# A nanobody against an AlpA family transcriptional regulator

The target is an AlpA family transcriptional regulator from Sphingomonadales, and the sequence shown may be one domain of the protein. Its binding site combines helical surface with neighboring loops and part of a strand.

Target sequence: MSTASTPAPGRLLKMKDVERETSLHRATIYRRIAADEFPRPRPIGGGRVAWLESDIEAWKADVLANAN

Starting nanobody (VHH, 126 residues): EVQLVESGGGLVQPGGSLRLSCAASGRPVYLSSMAWYRQAPGKGRELVAGISRSDKTEYADSVKGRFTISRDNAKNTLYLQMNSLRPEDTAVYYCVARGIGVGGRKLSDESSFDYWGQGTLVTVSS

Computed backbone of the complex, before any changes:
């Protein structure tokens, strides 16, 4: 049995990083999260949240694969 | 690239149990809504069980109380536990997943699933 083929997590990204990586405005990101259309951030302690870089990269790959 | 590979099918007597597994690669299972569909001989495909990214589950009426969908993020695997099997459950079972940006679609909307496994045969017969 092979290990599940998921990428390492990468960096923890804040909203500014996610806006930069996706070219989406934060209002759009929040709206899509509420509609279950975008990866959710993870709690990282102290009431703060962040995205796994690998989750954002998976979103990018999915967008490019389904852009037709 | 997302790949889905089903296993765990086989021949079982009525009243028996099987657990189907769907090994996923190329994407964490928690990032997509996923489901099990089945196709009995001479019939179309139908939703058996689905699980959303937020862990909300949905089941066909014919399997409620007998089947349980789940996933293991560490193993990147989707499961279908099938108990109290009946001859009517005989079918090829498919693991399916949809794109990360796909929301607002019922899990019974077959066309919303872009990724399909090869299928695993379950035969319930005495």
């Amino acid at each position: 049995m092979s290990t599940a083929s998921t990428p390492a997590p990468g960096r923890l990204l804040k909203m500014k990083d996610v806006e930069r990586e996706t070219s989406l405005h934060r209002a759009t990101i929040y709206r899509r999260i509420a509609a279950d259309e975008f990866p959710r951030p993870r709690p990282i302690g102290g009431g703060r949240v962040a995205w796994l870089e690998s989750d954002i990269e998976a979103w990018k790959a999915d967008v490019l694969a389904n852009a037709n | 690239e997302v790949q889905l590979v089903e296993s765990g099918g086989g021949l079982v007597q009525p009243g028996g149990s099987l657990r189907l597994s769907c090994a996923a690669s190329g994407r964490p299972v928690y990032l997509s809504s996923m489901a099990w569909y089945r196709q009995a001989p001479g019939k179309g495909r139908e939703l058996v069980a689905g699980i959303s990214r937020s862990d909300k589950t949905e089941y066909a009426d014919s399997v409620k109380g007998r089947f349980t969908i789940s996933r293991d993020n560490a193993k990147n695997t989707l499961y279908l536990q099938m108990n109290s099997l009946r001859p009517e459950d005989t079918a090829v079972y498919y693991c399916v997943a949809r794109g990360i940006g796909v929301g607002g679609r019922k899990l019974s909307d077959e066309s919303s699933f872009d990724y399909w496994g090869q299928g695993t045969l379950v035969t319930v017969s005495s």

Residues are numbered sequentially along each chain, not by an antibody scheme. On the target, the site takes in the loop from D36 to R40, the strand residue R42, a helical face from D55 to N66, and the N-terminal segment around S5 and T6.

Every structure and every effect on binding here is computed, not measured. Each design makes one or more substitutions in the binder and is compared with the parent sequence, meaning the best design up to that point.

## CDR1 and CDR2 at the target's loop and helix

What does R53K, in CDR2, do to binding?

Prediction: R53K is predicted to impair binding. In the parent sequence, binder R53 rests against target D36 and forms a salt bridge with it, hydrogen bonds to the backbone of target F38, and lies near the like charge of target R40. The lysine design cannot be placed reliably on the target, so the cause is unclear, but keeping the positive charge is evidently not enough.

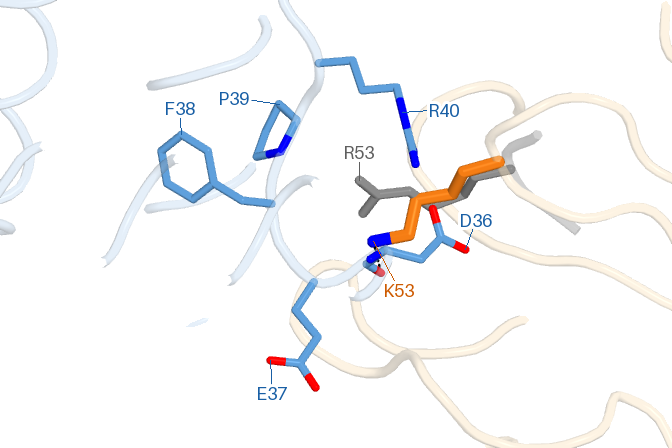
R53K beside target residues D36 to R40, with the old side chain in gray, the new one in orange and the target's residues in blue. The close-ups each come from a single predicted structure, whose polar contacts are dashed; the text follows the consensus of the predictions, so the two can differ.

How does R27Y, in CDR1, fare?

Prediction: The calculation disfavors R27Y. Binder R27 lies against target D62 in a salt bridge, whereas the tyrosine design has no dependable bound position. A neutral aromatic ring cannot pair charges with an aspartate, which may account for the result.

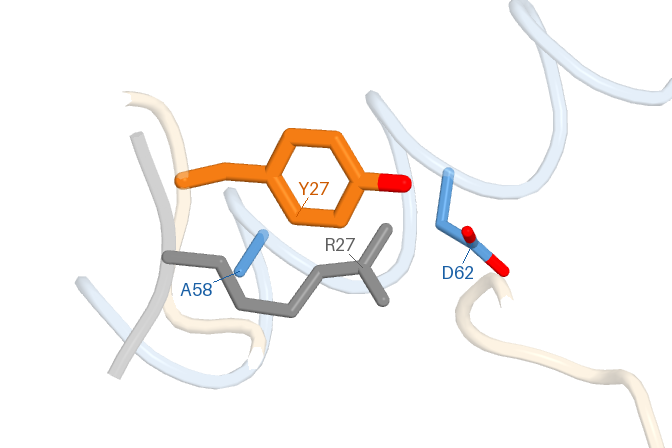
R27Y, laid onto the earlier design's pose, near target A58 and D62.

What follows from Y30H+S33G, both in CDR1?

Prediction: Together they are predicted to impair binding. Binder Y30 leans on and hydrogen bonds to target R42 and D55, while binder S33 only grazes target D36. The new complex is too uncertain to read. Histidine may fall short of the tyrosine's partners, and glycine may loosen the loop, but the effects cannot be separated.

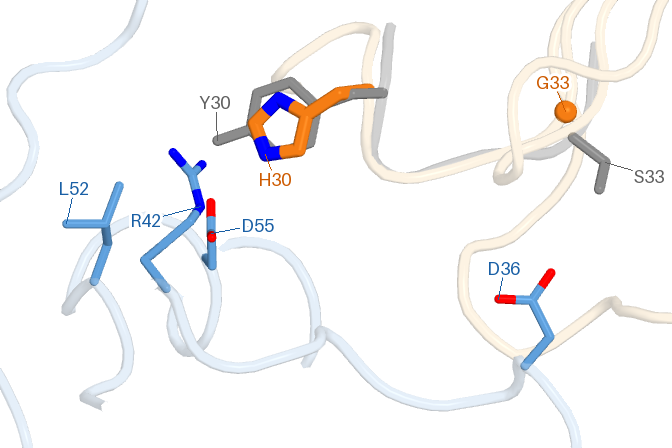
Y30H+S33G with target D36, R42, L52 and D55.

What is the effect of L31K, also in CDR1?

Prediction: This design is disfavored by the calculation. Binder L31 sits against target P39 and D55, and with lysine no trustworthy arrangement emerges. Although an aspartate is close, the position probably suits a nonpolar side chain, since partly burying a charge is costly.

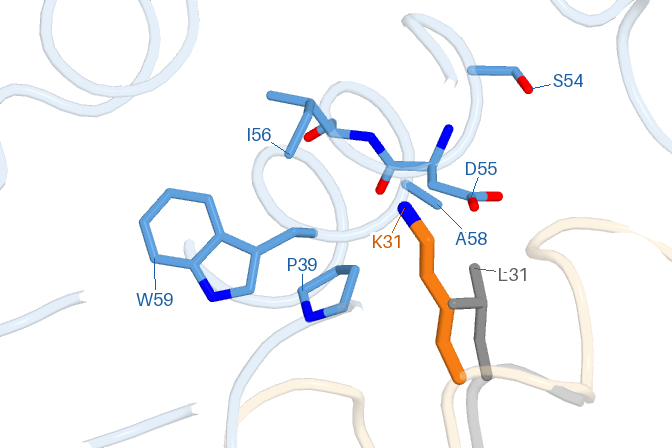
L31K, overlaid on the earlier design's pose, among target residues including P39, D55, A58 and W59.

How does R27N compare with the parent sequence?

Prediction: R27N is predicted to impair binding, and where this design sits on the target is uncertain. Asparagine can hydrogen bond, but it is short and neutral, so it presumably cannot replace the arginine's salt bridge to target D62.

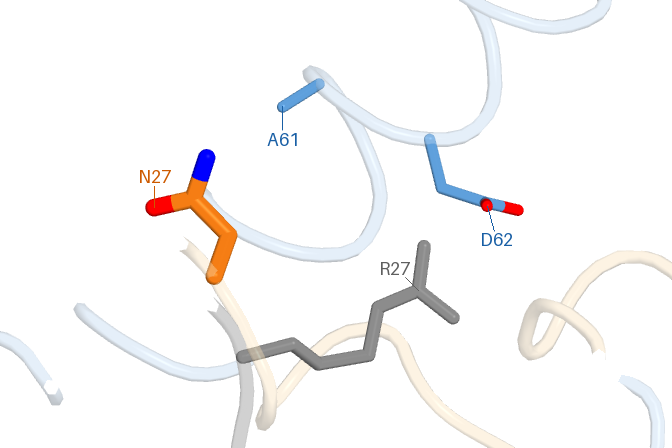
R27N, laid onto the earlier design's pose, beside target A61 and D62.

What happens with R27K+L31D?

Prediction: The calculation disfavors the pair and finds no convincing placement for the design. Lysine keeps the charge facing target D62 but changes its reach and geometry. Aspartate replaces the leucine against target P39 and could be repelled by target D55. Either substitution may be responsible, and the starting nanobody remains the parent sequence.

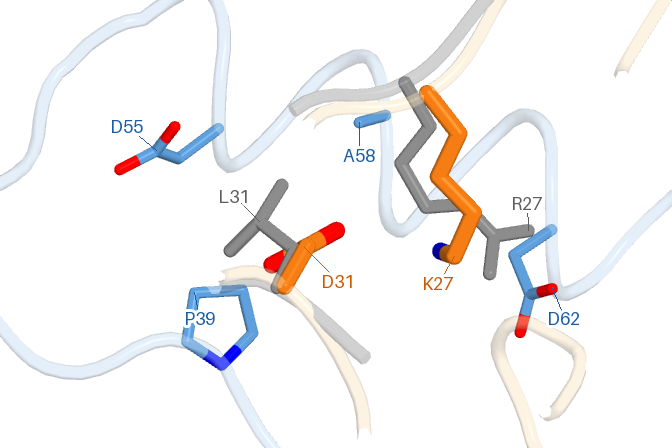
R27K+L31D, overlaid on the earlier design's pose, with target P39, D55, A58 and D62.

## CDR3 and the other loops around the helical face

What does G99R+V102R, in CDR3, do?

Prediction: This pair is predicted to improve binding, and the design becomes the parent sequence. Binder G99 only brushes target D62, whereas R99 lies along target D62 and N66 and hydrogen bonds to the latter. Binder position 102 stays peripheral, trading faint contact with target D36 and E37 for faint contact with N66.

Elsewhere, binder I100 gains packing against target F38, while binder R27 and I100 stop packing against target D62. Added positive charge plausibly suits this acidic surface, though neither arginine is tested alone.

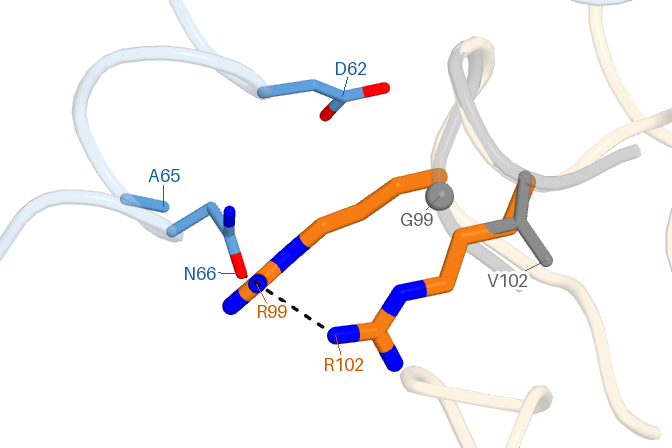
G99R+V102R with target D62, A65 and N66.

How does Y30M+S54Q, spanning CDR1 and CDR2, fare?

Prediction: It is disfavored by the calculation. Binder M30 still rests on target R42 but lacks the tyrosine's hydrogen bonds and its contact with target D55. Binder Q54 hydrogen bonds to target D36, where serine only skims target R40. Contacts with the target's N-terminal segment rearrange, and binder L31 loses its packing on target P39. The losses in CDR1 may outweigh the gains.

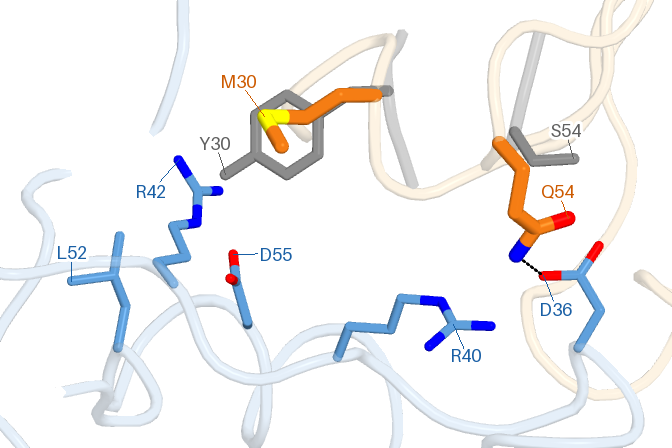
Y30M+S54Q with target D36, R40, R42, L52 and D55.

What is the effect of Y115H, in CDR3?

Prediction: Y115H is predicted to leave binding about the same, and it is not carried forward. Binder Y115 hydrogen bonds to target D62, while histidine makes no lasting contact. That bond seems dispensable, perhaps because other binder residues already engage this aspartate.

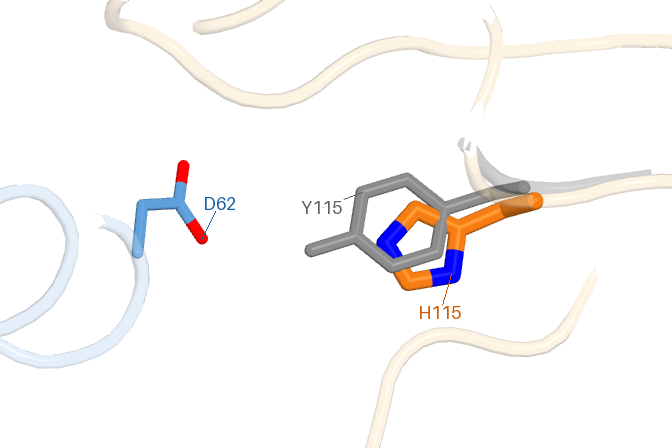
Y115H beside target D62.

What follows from G101N, in the same loop?

Prediction: The calculation favors G101N, which joins the parent sequence. Glycine makes only glancing contact with target E37. Asparagine also reaches target W59, D62, V63 and N66, though all lightly. A small polar side chain may fill space along the helix, but such faint contacts do not fully explain the gain.

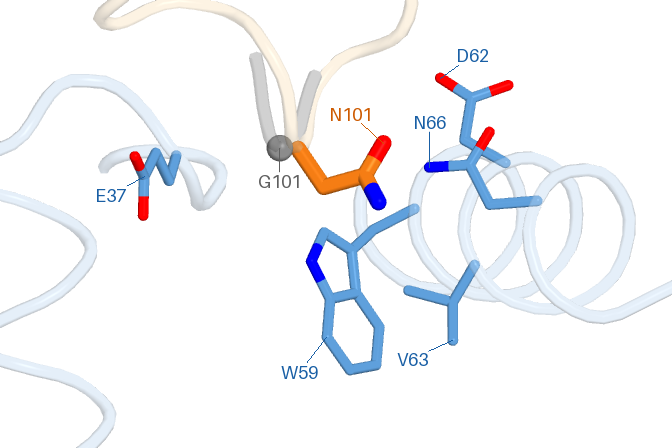
G101N with target E37, W59, D62, V63 and N66.

How does I100P compare with the parent sequence?

Prediction: I100P is predicted to impair binding severely. Binder I100 nestles among target F38, P39, A58 and W59, and its backbone hydrogen bonds to target D62. The proline design has no reliable bound structure. Proline constrains the backbone, lacks an amide hydrogen and projects less far, so it could disrupt both the bond and the hydrophobic fit.

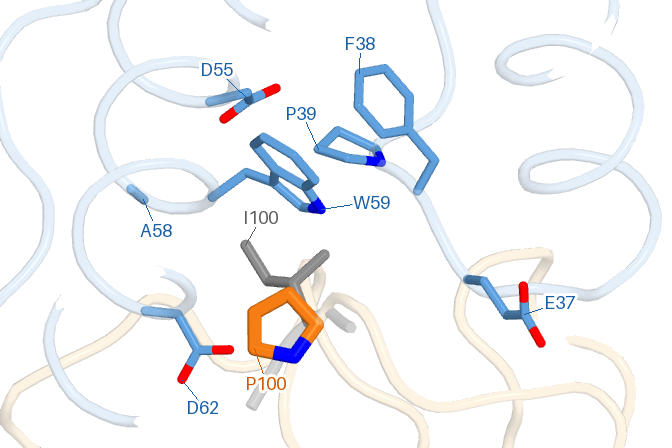
I100P among target residues including F38, P39, A58, W59 and D62.

What happens with P28G+R102Y, in CDR1 and CDR3?

Prediction: The calculation strongly disfavors this design. In the parent sequence, binder P28 rests on target T6, and binder R102 just reaches target N66. After the substitutions, the nanobody cannot be positioned with confidence. Glycine may make CDR1 too flexible, and tyrosine removes a positive charge near an acidic surface, but the share of each is unknown.

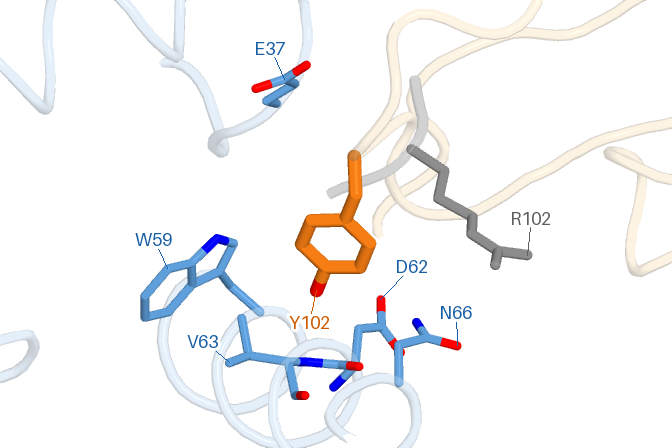
R102Y with target E37, W59, D62, V63 and N66.

## The target loop and the helix beside it

What does R53M, in CDR2, do to binding?

Prediction: R53M is predicted to improve binding and is carried forward. In the parent sequence, binder R53 packs against target D36, now without a salt bridge, and hydrogen bonds to the backbone of target F38. Methionine keeps the packing and gives up that bond, but it places no positive charge near target R40.

Binder S54 now hydrogen bonds to target D36 through both side chain and backbone, while binder G103 loses its backbone bond to that residue. Binder I100 regains packing on target D62. Relief of charge repulsion is a reasonable inference, and it fits R53K, which keeps the charge and is disfavored in an earlier parent sequence.

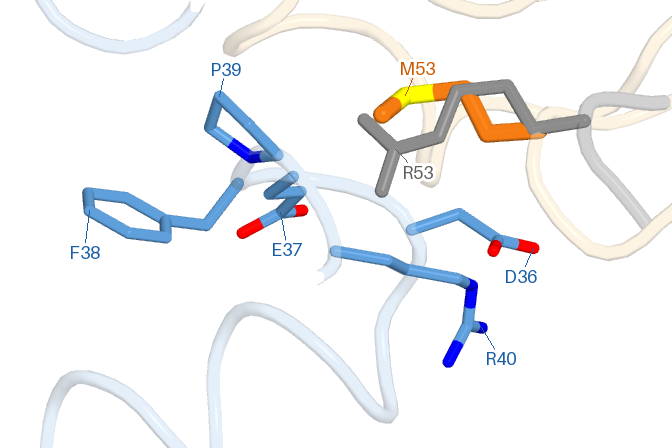
R53M beside target D36, E37, F38, P39 and R40.

How does E58I+N101G, in CDR2 and CDR3, fare?

Prediction: The pair is disfavored by the calculation. Binder position 58 makes no stable contact with either side chain. Binder N101, in the current parent sequence, lies against target D62 and V63 and hydrogen bonds to target N66, whereas glycine only grazes target E37 and D62. Binder I100 also loses packing on target P39 and A58, although binder R99 gains it on target N66. Losing the asparagine is the likelier cause, given the result of G101N alone, but E58I may contribute.

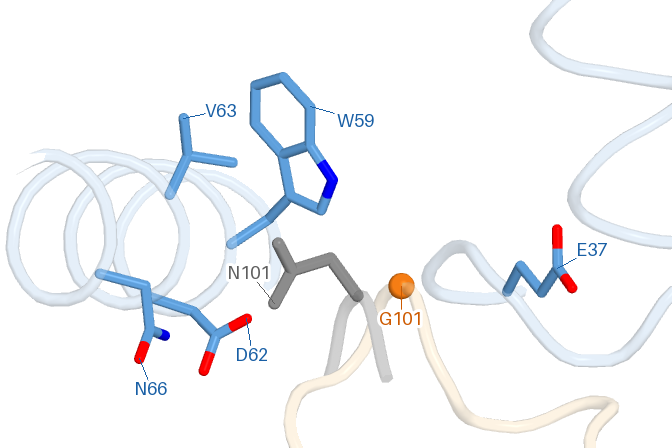
N101G with target E37, W59, D62, V63 and N66.

What is the effect of S54Q by itself?

Prediction: The calculation has no clear preference, so serine stays. Glutamine keeps the backbone hydrogen bond to target D36 and exchanges the side-chain one for bonds to the backbone of target I33 and A34, while also leaning on target R40. Binder M53 gains a backbone bond to target D36, and binder N101 loses packing on target V63. These changes appear to cancel. The result also points toward Y30M as the costly part of Y30M+S54Q, although the parent sequences differ.

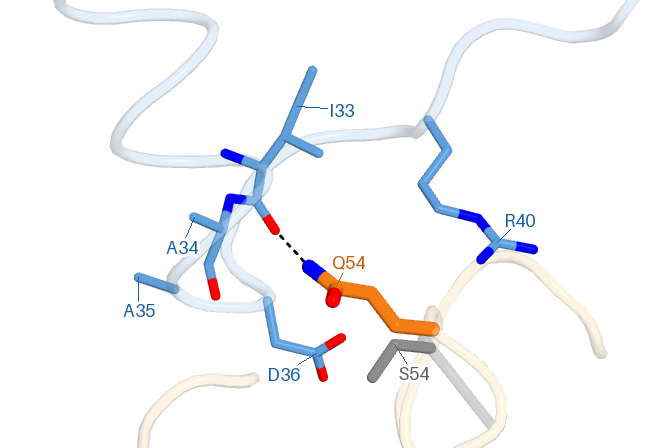
S54Q with target I33, A34, A35, D36 and R40.

What follows from R27D, in CDR1?

Prediction: R27D is predicted to impair binding greatly. Binder R27 rests on target A58 and forms its salt bridge with target D62, and the aspartate design yields no credible complex. Reversing the charge probably turns attraction into repulsion, consistent with the milder predicted losses from neutral tyrosine and asparagine.

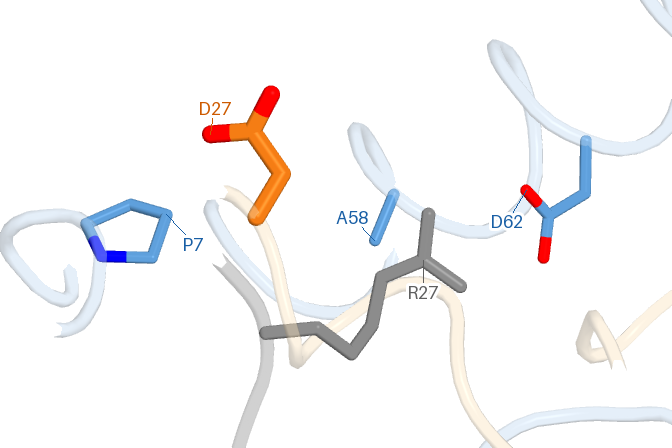
R27D, laid onto the earlier design's pose, near target P7, A58 and D62.

What happens with Y30N+N101K?

Prediction: The calculation disfavors this combination. Binder N30 scarcely reaches target R42 and loses the tyrosine's hydrogen bonds to target R42 and D55. Binder K101 lies against target N66 and bonds to the backbone of target N68, giving up the asparagine's packing on target D62 and V63 and its bond to N66. The binder's framework gains contacts with target S2, A4 and S5, while binder S54 loses its backbone bond to target D36. Either substitution could explain the decline.

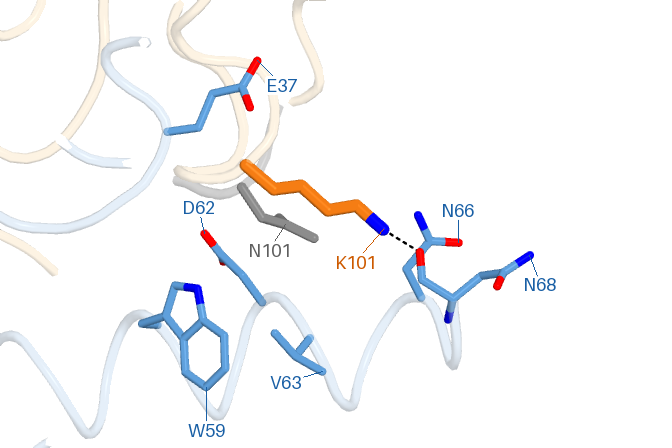
N101K with target E37, W59, D62, V63, N66 and N68.

How does I100T, in CDR3, compare with the parent sequence?

Prediction: I100T is strongly disfavored by the calculation. Threonine still touches target F38, P39 and W59, keeps the backbone hydrogen bond to target D62, and adds a side-chain bond to it. However, it no longer packs against target A58 or D62. The added bond apparently cannot compensate for a smaller, more polar side chain in a largely hydrophobic patch.

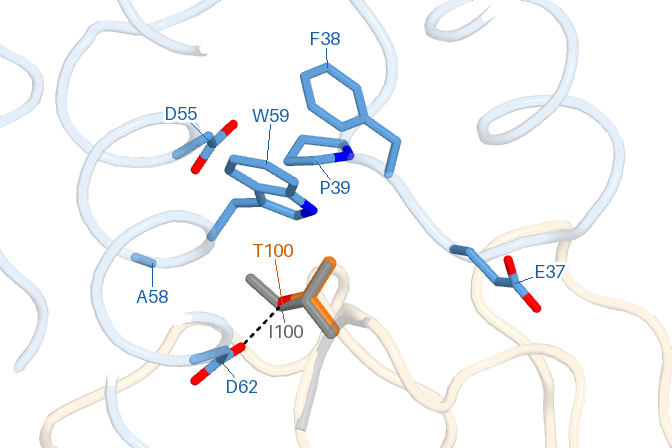
I100T among target residues including F38, P39, A58, W59 and D62.

## The whole interface

The best design overall carries R53M+G99R+G101N+V102R. It is predicted to bind far better than the starting nanobody, with moderate confidence in the modelled interface.

Final sequence: EVQLVESGGGLVQPGGSLRLSCAASGRPVYLSSMAWYRQAPGKGRELVAGISMSDKTEYADSVKGRFTISRDNAKNTLYLQMNSLRPEDTAVYYCVARRINRGGRKLSDESSFDYWGQGTLVTVSS

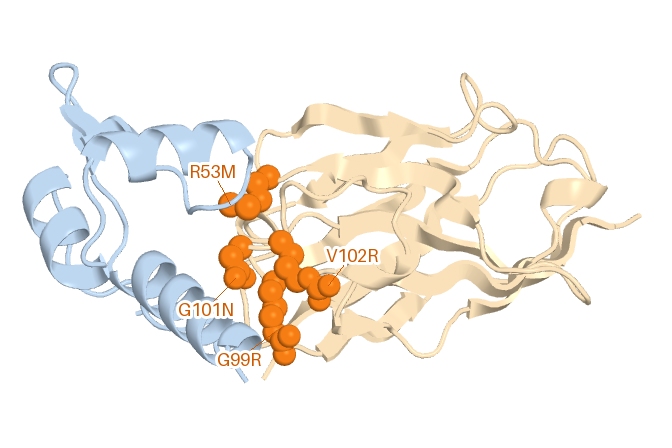
The whole final complex, with the target in pale blue, the binder in pale orange and the side chains that differ from the start as orange spheres.

The predictions favor a hydrophobic anchor surrounded by polar contacts. Isoleucine at binder position 100 supplies the anchor against target F38, P39, A58 and W59. Beside it, binder R99 and N101 cover the target helix from D62 to N66, where glycines make little contact. The evidence for R99 is shared with binder R102, which has no steady contact in the final model.

In CDR1, the calculation prefers arginine at 27 to pair with target D62, tyrosine at 30 to hydrogen bond with target R42 and D55, and nonpolar leucine at 31 against target P39. Binder P28 remains against target T6. In CDR2, it prefers uncharged methionine at 53, near target R40, and accepts either serine or glutamine at 54.

The predictions argue most strongly against proline or a small polar residue at binder position 100, a negative charge at 27, and the combination P28G+R102Y. They also weigh against removing the charge at 27, adding one at 31, or placing lysine at 53, and every design that replaces binder Y30 is disfavored, though each carries another substitution. On this target, the predictions favor keeping the central hydrophobic packing over trading it for a new hydrogen bond.